Researcher: An arginine projects from a helix of the target, with several binder side chains gathered around it. The target is a nonstructural protein from unclassified Microviridae, possibly just one domain, and the binder is a nanobody.

Target: MIKNIYSVFDKRAQLFCAPFYSVNDQTALRDFTRAANDKDSDINRYSLDYSLYYIGSFDDESGHISTDVQRRHVADAFQLVAPPEVRENALSDDPPIQPRAFG

Starting nanobody: QVKLQESGGGLVQPGESLTLSCAVSVRVSSILIFGWYRQAPGKQREMVASILFNGITLYLDSVKGRFTVSRDNTKNTVKLQMNSLKPEDTAIYYCNAERSRRGRIYGYWGQGTQVTVSS

Backbone model:
Amino acid sequence: MIKNIYSVFDKRAQLFCAPFYSVNDQTALRDFTRAANDKDSDINRYSLDYSLYYIGSFDDESGHISTDVQRRHVADAFQLVAPPEVRENALSDDPPIQPRAFG
Amino acid sequence: QVKLQESGGGLVQPGESLTLSCAVSVRVSSILIFGWYRQAPGKQREMVASILFNGITLYLDSVKGRFTVSRDNTKNTVKLQMNSLKPEDTAIYYCNAERSRRGRIYGYWGQGTQVTVSS
Repeated sequence: MIKNIYSVFDKRAQLFCAPFYSVNDQTALRDFTRAANDKDSDINRYSLDYSLYYIGSFDDESGHISTDVQRRHVADAFQLVAPPEVRENALSDDPPIQPRAFG
Repeated sequence: QVKLQESGGGLVQPGESLTLSCAVSVRVSSILIFGWYRQAPGKQREMVASILFNGITLYLDSVKGRFTVSRDNTKNTVKLQMNSLKPEDTAIYYCNAERSRRGRIYGYWGQGTQVTVSS
């Protein structure tokens, strides 16, 4: 089976982060969007510094990693950070999970 | 709680079209990621289509060009237009919503609607 490999480039460090598998660009982009909107994620905190790339594939039957595929830019994190109105809903929409947030 | 309710499933012949609708109990504009998923018997649930807060749409390769996901802010629904249906599209289809609250991501699922494509 061929597995697609992605990584997040840190523009400030000029390094690619640890690579990860995703089914395709769409699932990688969806996961990257989630990370860009998680306040505990560095991708959210420093969204100007991170970009998502496709970097290759892995064949789990042969153990071969393809190195002949050109790296492909998929998205920049800062473009995926949702505005506050999407991230912070009206009070009438509050879930019951943390109704007594600290005062 | 976000509540999601799918509708529009049914039995159709190959090549026909269906429109699935997902009614949402909160404003659709407050949702970070909507997704349509499907699960056939004996298979794992798979993402079919997603629409992000900024309007970007994402599709499973096998449905690309046949399926279209959209939001209707007036009716407060998310729709999946399914054209040129094939027997392999037979599955239970689920609506999923992910929203951000106080920096945390929460996910919600509907109960599913059956789509069957057979002659």

Modeller: That is target Arg30, met by binder Ile33, Tyr37, Met47, Ser50, Leu58 and Glu98. Numbering is sequential along each chain and follows no antibody scheme. Every structure and binding outcome here is computed, not measured.

Researcher: The starting design is our baseline. In CDR1, Ser30 rests against target Asn89, while in CDR3, Gly103 hydrogen-bonds to target Lys39, backbone to backbone. How would you classify S30T/G103E?

Modeller: Predicted to be affinity-reducing. The variant has no reliable placement on the target, so I cannot trace the loss to either change.

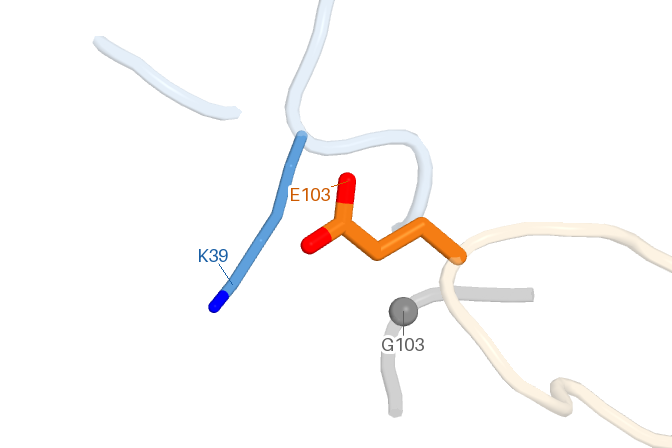
G103E near target Lys39, with the old side chain in gray, the new one in orange and target residues in blue. Each close-up shows one of several predicted models, with close polar atoms joined by dashes; the discussion ignores those that don't recur across predictions.

Researcher: Leu52 in CDR2 lies against target Thr33. What affinity change is expected for L52Q?

Modeller: A decrease, and the binding pose becomes uncertain. Glutamine's polar amide may be a poor substitute for leucine against threonine's methyl group.

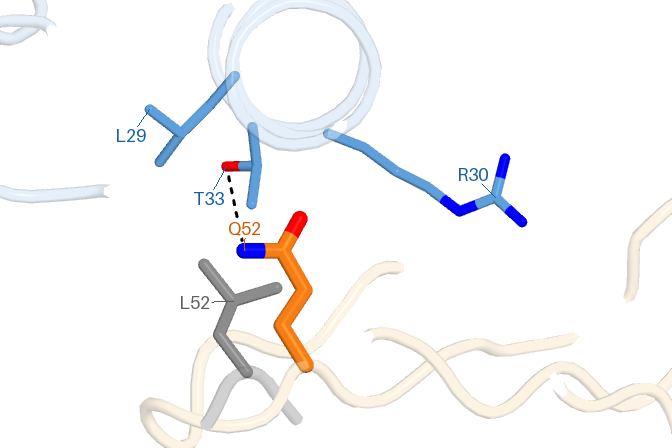
L52Q with target Leu29, Arg30 and Thr33.

Researcher: Evaluate L52K, at that same contact with Thr33.

Modeller: Predicted affinity decreases, again without a trustworthy pose. Both polar replacements lose, which suggests that this spot prefers a hydrophobic side chain.

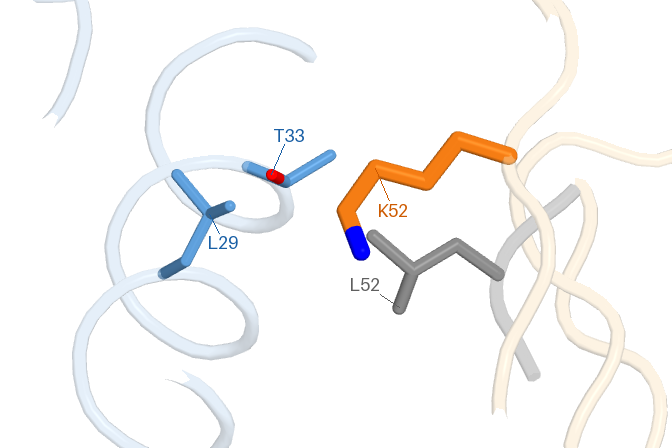
L52K with target Leu29 and Thr33.

Researcher: Ile33 in CDR1 contacts target Arg30, and Asn54 in CDR2 grazes target Gln79 and Leu80. Classify I33P/N54P.

Modeller: Strongly affinity-reducing in the prediction, with no clear pose. Proline restricts the backbone and removes its hydrogen-bond donor, so either change could distort its loop.

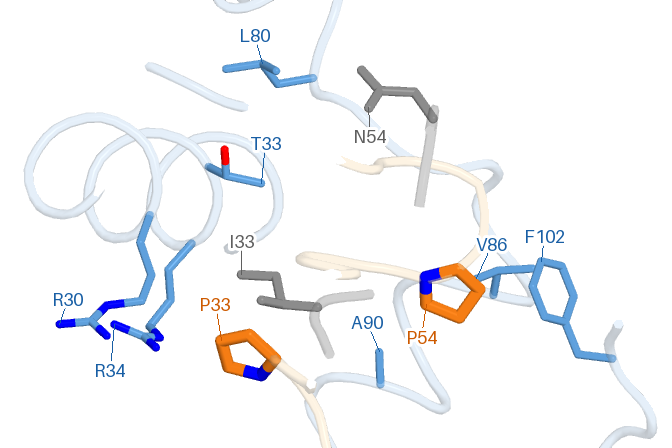
I33P/N54P with target residues including Arg30, Thr33 and Leu80.

Researcher: Binder Ser30 touches target Asn89, and Ile105 in CDR3 leans on target Arg34. What is expected of S30A/I105E?

Modeller: A decrease in affinity. An acid beside an arginine sounds attractive, but no dependable pose emerges to show such a pairing, and either change could be responsible.

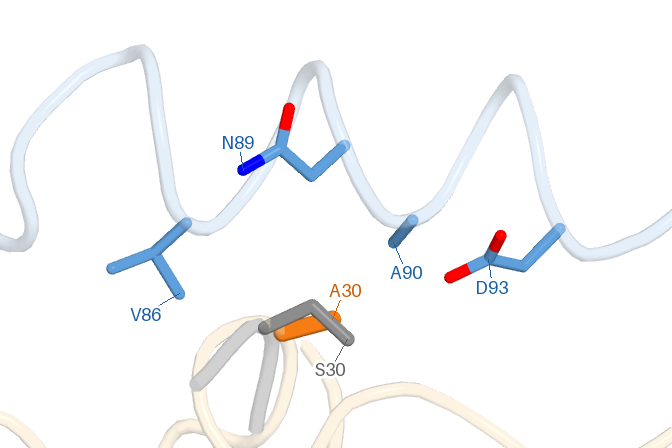
S30A with target Val86, Asn89, Ala90 and Asp93.

Researcher: Val26 in CDR1 touches target Asp93, and Gly103 has its backbone bond to Lys39. Evaluate V26R/G103Q.

Modeller: No discernible effect on predicted affinity, so the baseline stays. Arg26 finds no lasting partner, while Gln103 keeps the backbone bond and also rests against Lys39. The pose shifts, bringing binder Tyr106 onto target Asp94 and Pro95 but binder Arg104 near the like charge of Lys39. Gains and losses may cancel.

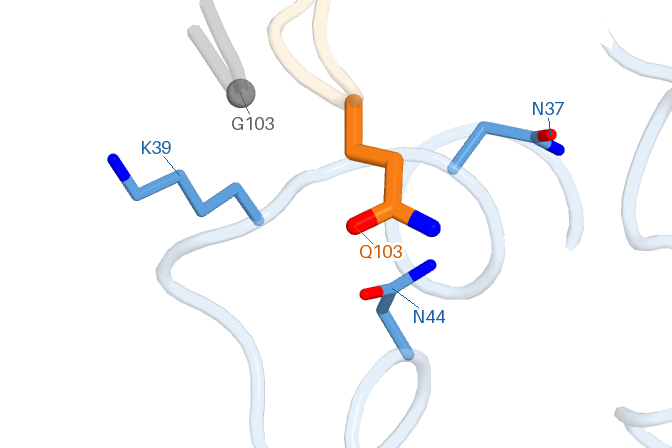
G103Q with target Asn37, Lys39 and Asn44.

Researcher: Glu98 in CDR3 forms salt bridges with target Arg30 and Arg34. How does E98D classify?

Modeller: As affinity-enhancing in the prediction, and it becomes the baseline. Aspartate keeps the same salt bridges, so the contacts alone do not explain the gain. Its shorter side chain may hold the charge in place with less flexibility to lose.

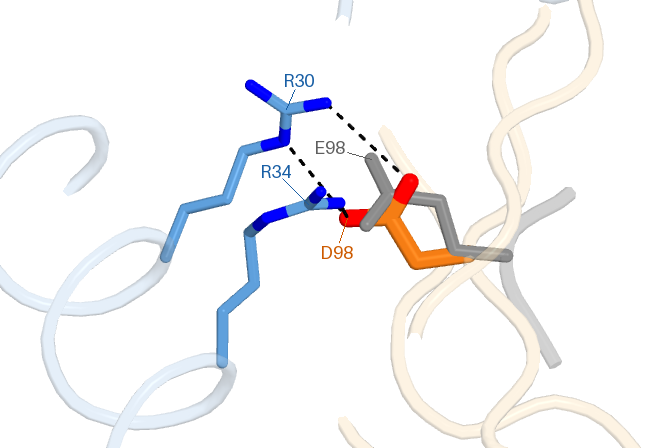
E98D with target Arg30 and Arg34.

Researcher: Tyr106 in CDR3 has no steady contact with the target in this baseline. What is the expected change for Y106D?

Modeller: A decrease. Asp106 finds no partner either, and binder Leu60 loses a backbone hydrogen bond to target Gln26. The cause is unclear, though the aromatic ring may help support the loop.

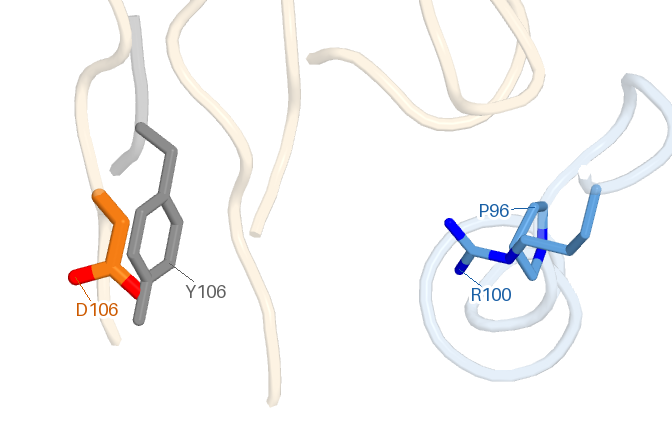
Y106D with target Pro96 and Arg100.

Researcher: In CDR3, Ser100 only brushes target Asn37 and Ala90, and Arg104 sits near a like charge, target Arg100. Evaluate S100I/R104K.

Modeller: Predicted affinity increases, and both changes join the baseline. Ile100 settles against target Asn37 and Arg87, while Lys104 forms salt bridges with target Asp38 and Asp40. Fuller packing and better charge pairing plausibly outweigh the lost contacts of binder Met47 with Arg30 and Leu60 with Gln26. This step cannot divide the credit.

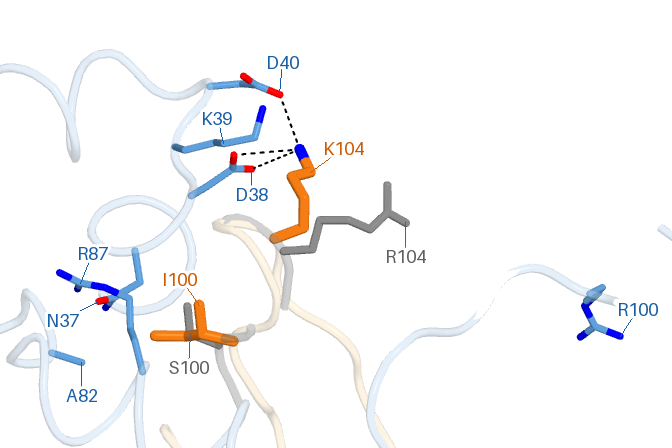
S100I/R104K with target residues including Asn37, Asp38, Asp40, Arg87 and Arg100.

Researcher: Arg102 in CDR3 contacts target Ile97, and Ile105 now lies against Arg34 and Asn37. Classify R102K/I105D.

Modeller: Predicted to be strongly affinity-reducing. Lys102 only skims target Leu91. Asp105 gains a salt bridge to Arg34 but leaves Asn37, and both the Gly103 backbone bond and the Lys104 salt bridges disappear. The new ion pair seems to come at the expense of the neighboring loop's hold.

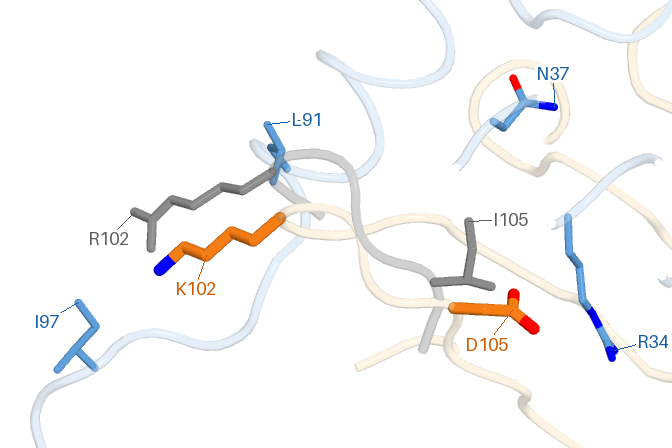
R102K/I105D with target Arg34, Asn37, Leu91 and Ile97.

Researcher: Asp98 pairs with Arg30 and Arg34, and Ile105 touches Arg34 and Asn37. What is expected for D98N/I105T?

Modeller: A large decrease. Asn98 offers only a hydrogen bond to Arg34, and Thr105 keeps Arg34 but loses Asn37. Removing the charge that meets those arginines is a likely cause, although the smaller side chain at 105 may contribute.

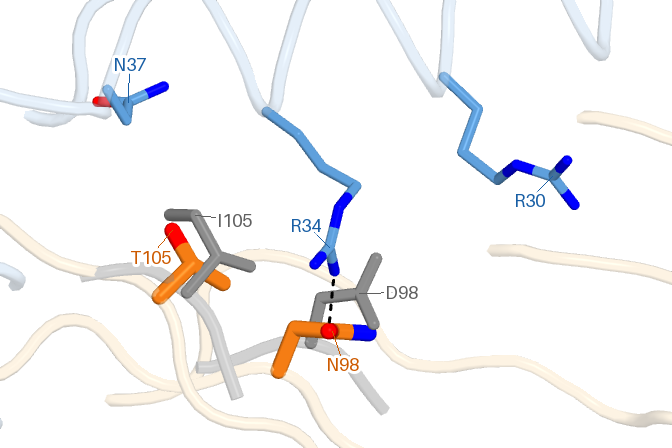
D98N/I105T with target Arg30, Arg34 and Asn37.

Researcher: Phe53 in CDR2 covers target Leu80, Val81, Ala82 and Pro83. Evaluate F53S.

Modeller: Predicted affinity decreases. Serine makes only glancing contact with Ala82, Pro83 and Val86, although binder Met47 regains Arg30. This hydrophobic patch probably needs a large nonpolar side chain to cover it.

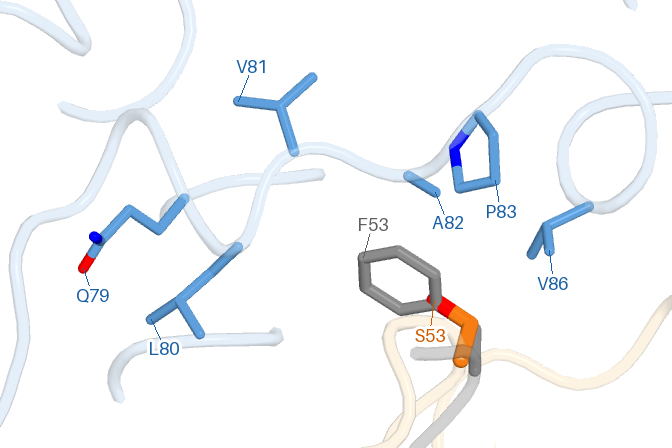
F53S with target Gln79, Leu80, Val81, Ala82, Pro83 and Val86.

Researcher: Arg99 in CDR3 touches target Ala90 and forms salt bridges with Asp93 and Asp94, while Lys104 pairs with Asp38 and Asp40. Classify R99K/K104R.

Modeller: Neutral in the prediction, leaving the baseline as it is. Lys99 has no steady partner, and Arg104 merely grazes target Lys39. Binder Asn96 gains a hydrogen bond to Arg30, while Leu58 loses target Leu29 and Tyr59 loses its backbone bond to Gln26. The contacts do not explain why so much loss costs so little, though both positions do stay positive.

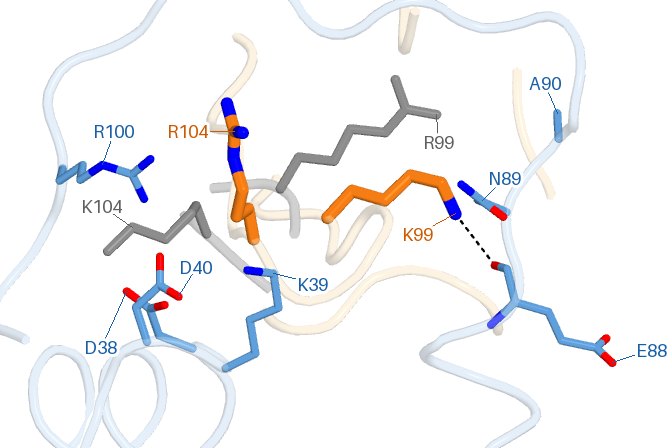
R99K/K104R with target residues including Asp38, Lys39, Asp40 and Ala90.

Researcher: Phe53 covers the stretch from Leu80 to Pro83, and Ile100 meets Asn37 and Arg87. What change is expected for F53S/I100Q?

Modeller: A large decrease, with no credible pose. F53S alone costs less, which suggests that the nonpolar packing of Ile100 also matters, at least once the ring is gone.

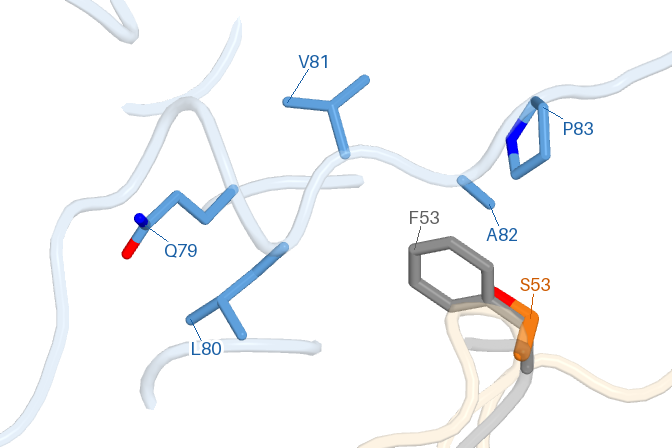
F53S with target Gln79, Leu80, Val81, Ala82 and Pro83.

Researcher: Evaluate R99D, replacing the arginine that meets Ala90, Asp93 and Asp94.

Modeller: Predicted affinity decreases. Asp99 makes no lasting contact and the pose shifts, separating binder Leu32 from Thr33 and Tyr59 from Gln26. The lysine variant also loses these salt bridges yet holds level, so putting a negative charge near the target's aspartates may be the greater problem.

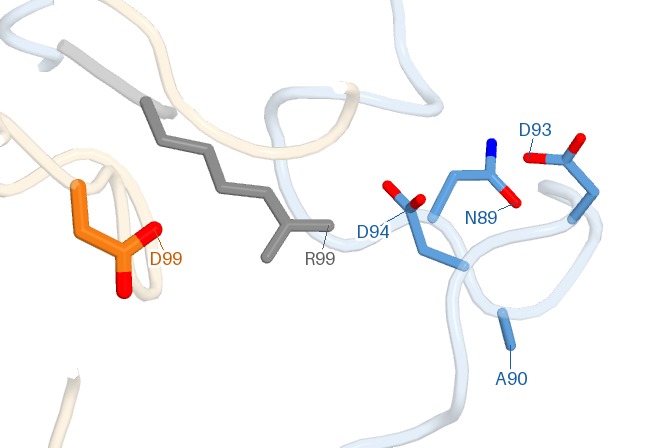
R99D with target Asn89, Ala90, Asp93 and Asp94.

Researcher: Binder Ile33 contacts Arg30 and Thr33, and Ile105 contacts Arg34 and Asn37. Classify I33H/I105W.

Modeller: Predicted to be affinity-reducing. His33 keeps only Arg30, and Trp105 lies against Thr33 and Arg34. The pose shifts and some contacts form elsewhere, but Tyr37 loses its hydrogen bond to Arg30, Tyr59 its bond to Gln26, and Asp98 its salt bridge to Arg34. The rings may be too bulky for this helix face.

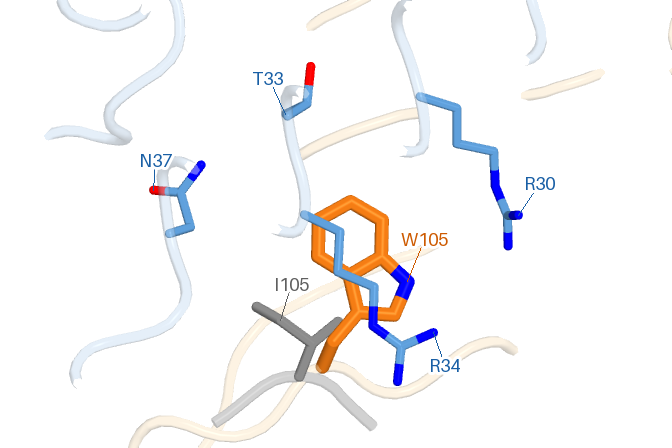
I105W with target Arg30, Thr33, Arg34 and Asn37.

Researcher: Leu58 in CDR2 rests against target Gln26 and Leu29, and Gly107 in CDR3 has no steady contact. What is expected for L58S/G107E?

Modeller: An increase, making this the baseline. Ser58 stays against Gln26 and gains a backbone hydrogen bond to it, as Tyr59 loses its own. Glu107 forms a salt bridge with Arg30, Met47 returns to that arginine, and Asp98 sits closer against Arg34. The added acid is a plausible reason, but neither change appears alone.

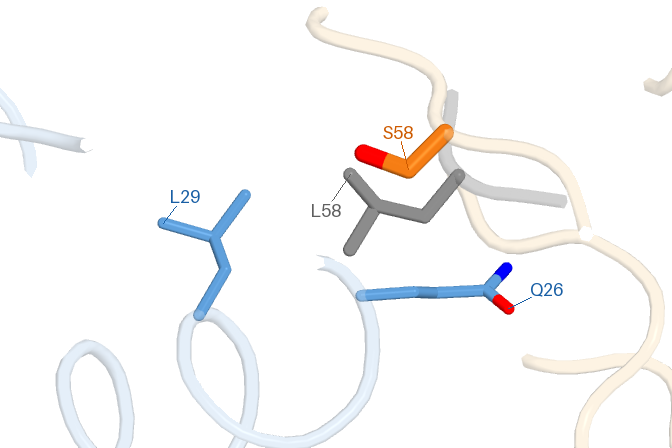
L58S with target Gln26 and Leu29.

Researcher: Which design is best overall?

Modeller: The one carrying L58S/E98D/S100I/R104K/G107E. It is predicted to bind far better than the start, with a confidently modelled interface.

Final nanobody: QVKLQESGGGLVQPGESLTLSCAVSVRVSSILIFGWYRQAPGKQREMVASILFNGITSYLDSVKGRFTVSRDNTKNTVKLQMNSLKPEDTAIYYCNADRIRRGKIYEYWGQGTQVTVSS

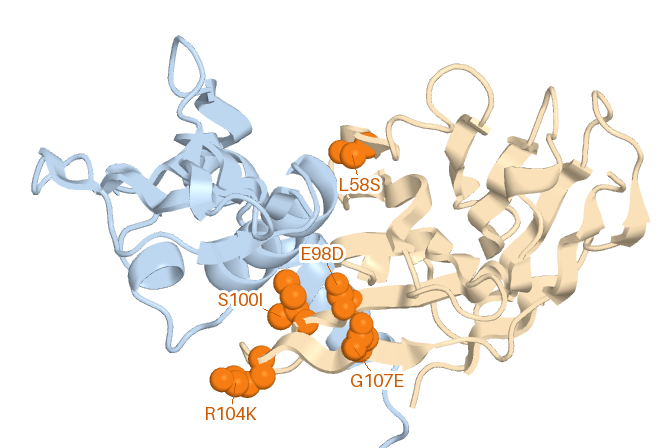
The final complex, with the target in pale blue, the binder in pale orange and side chains that differ from the start as orange spheres.

Researcher: What does this target want from a binder?

Modeller: The predictions favor acids facing target Arg30 and Arg34, with aspartate preferred to glutamate at binder position 98, and Glu107 and the Tyr37 hydroxyl also meeting Arg30. The target's acidic patches are met by positive side chains: Arg99 and Arg101 near Asp93 and Asp94, and Lys104 at Asp38 and Asp40. Backbone bonds from positions 58 and 103 reach target Gln26 and Lys39.

They also favor a large hydrophobic residue such as Phe53 over target Leu80 to Pro83, and Ile100 against Asn37 and Arg87. Isoleucines at 33 and 105 appear to suit the helix face, though their replacements all come paired with other changes.

The predictions weigh against polar replacements for Leu52 or Phe53, aspartate at 99 or 106 and, less certainly, neutralizing position 98 or adding prolines or bulky rings at the positions tried. A new salt bridge is unlikely to pay if the surrounding loop loses its contacts.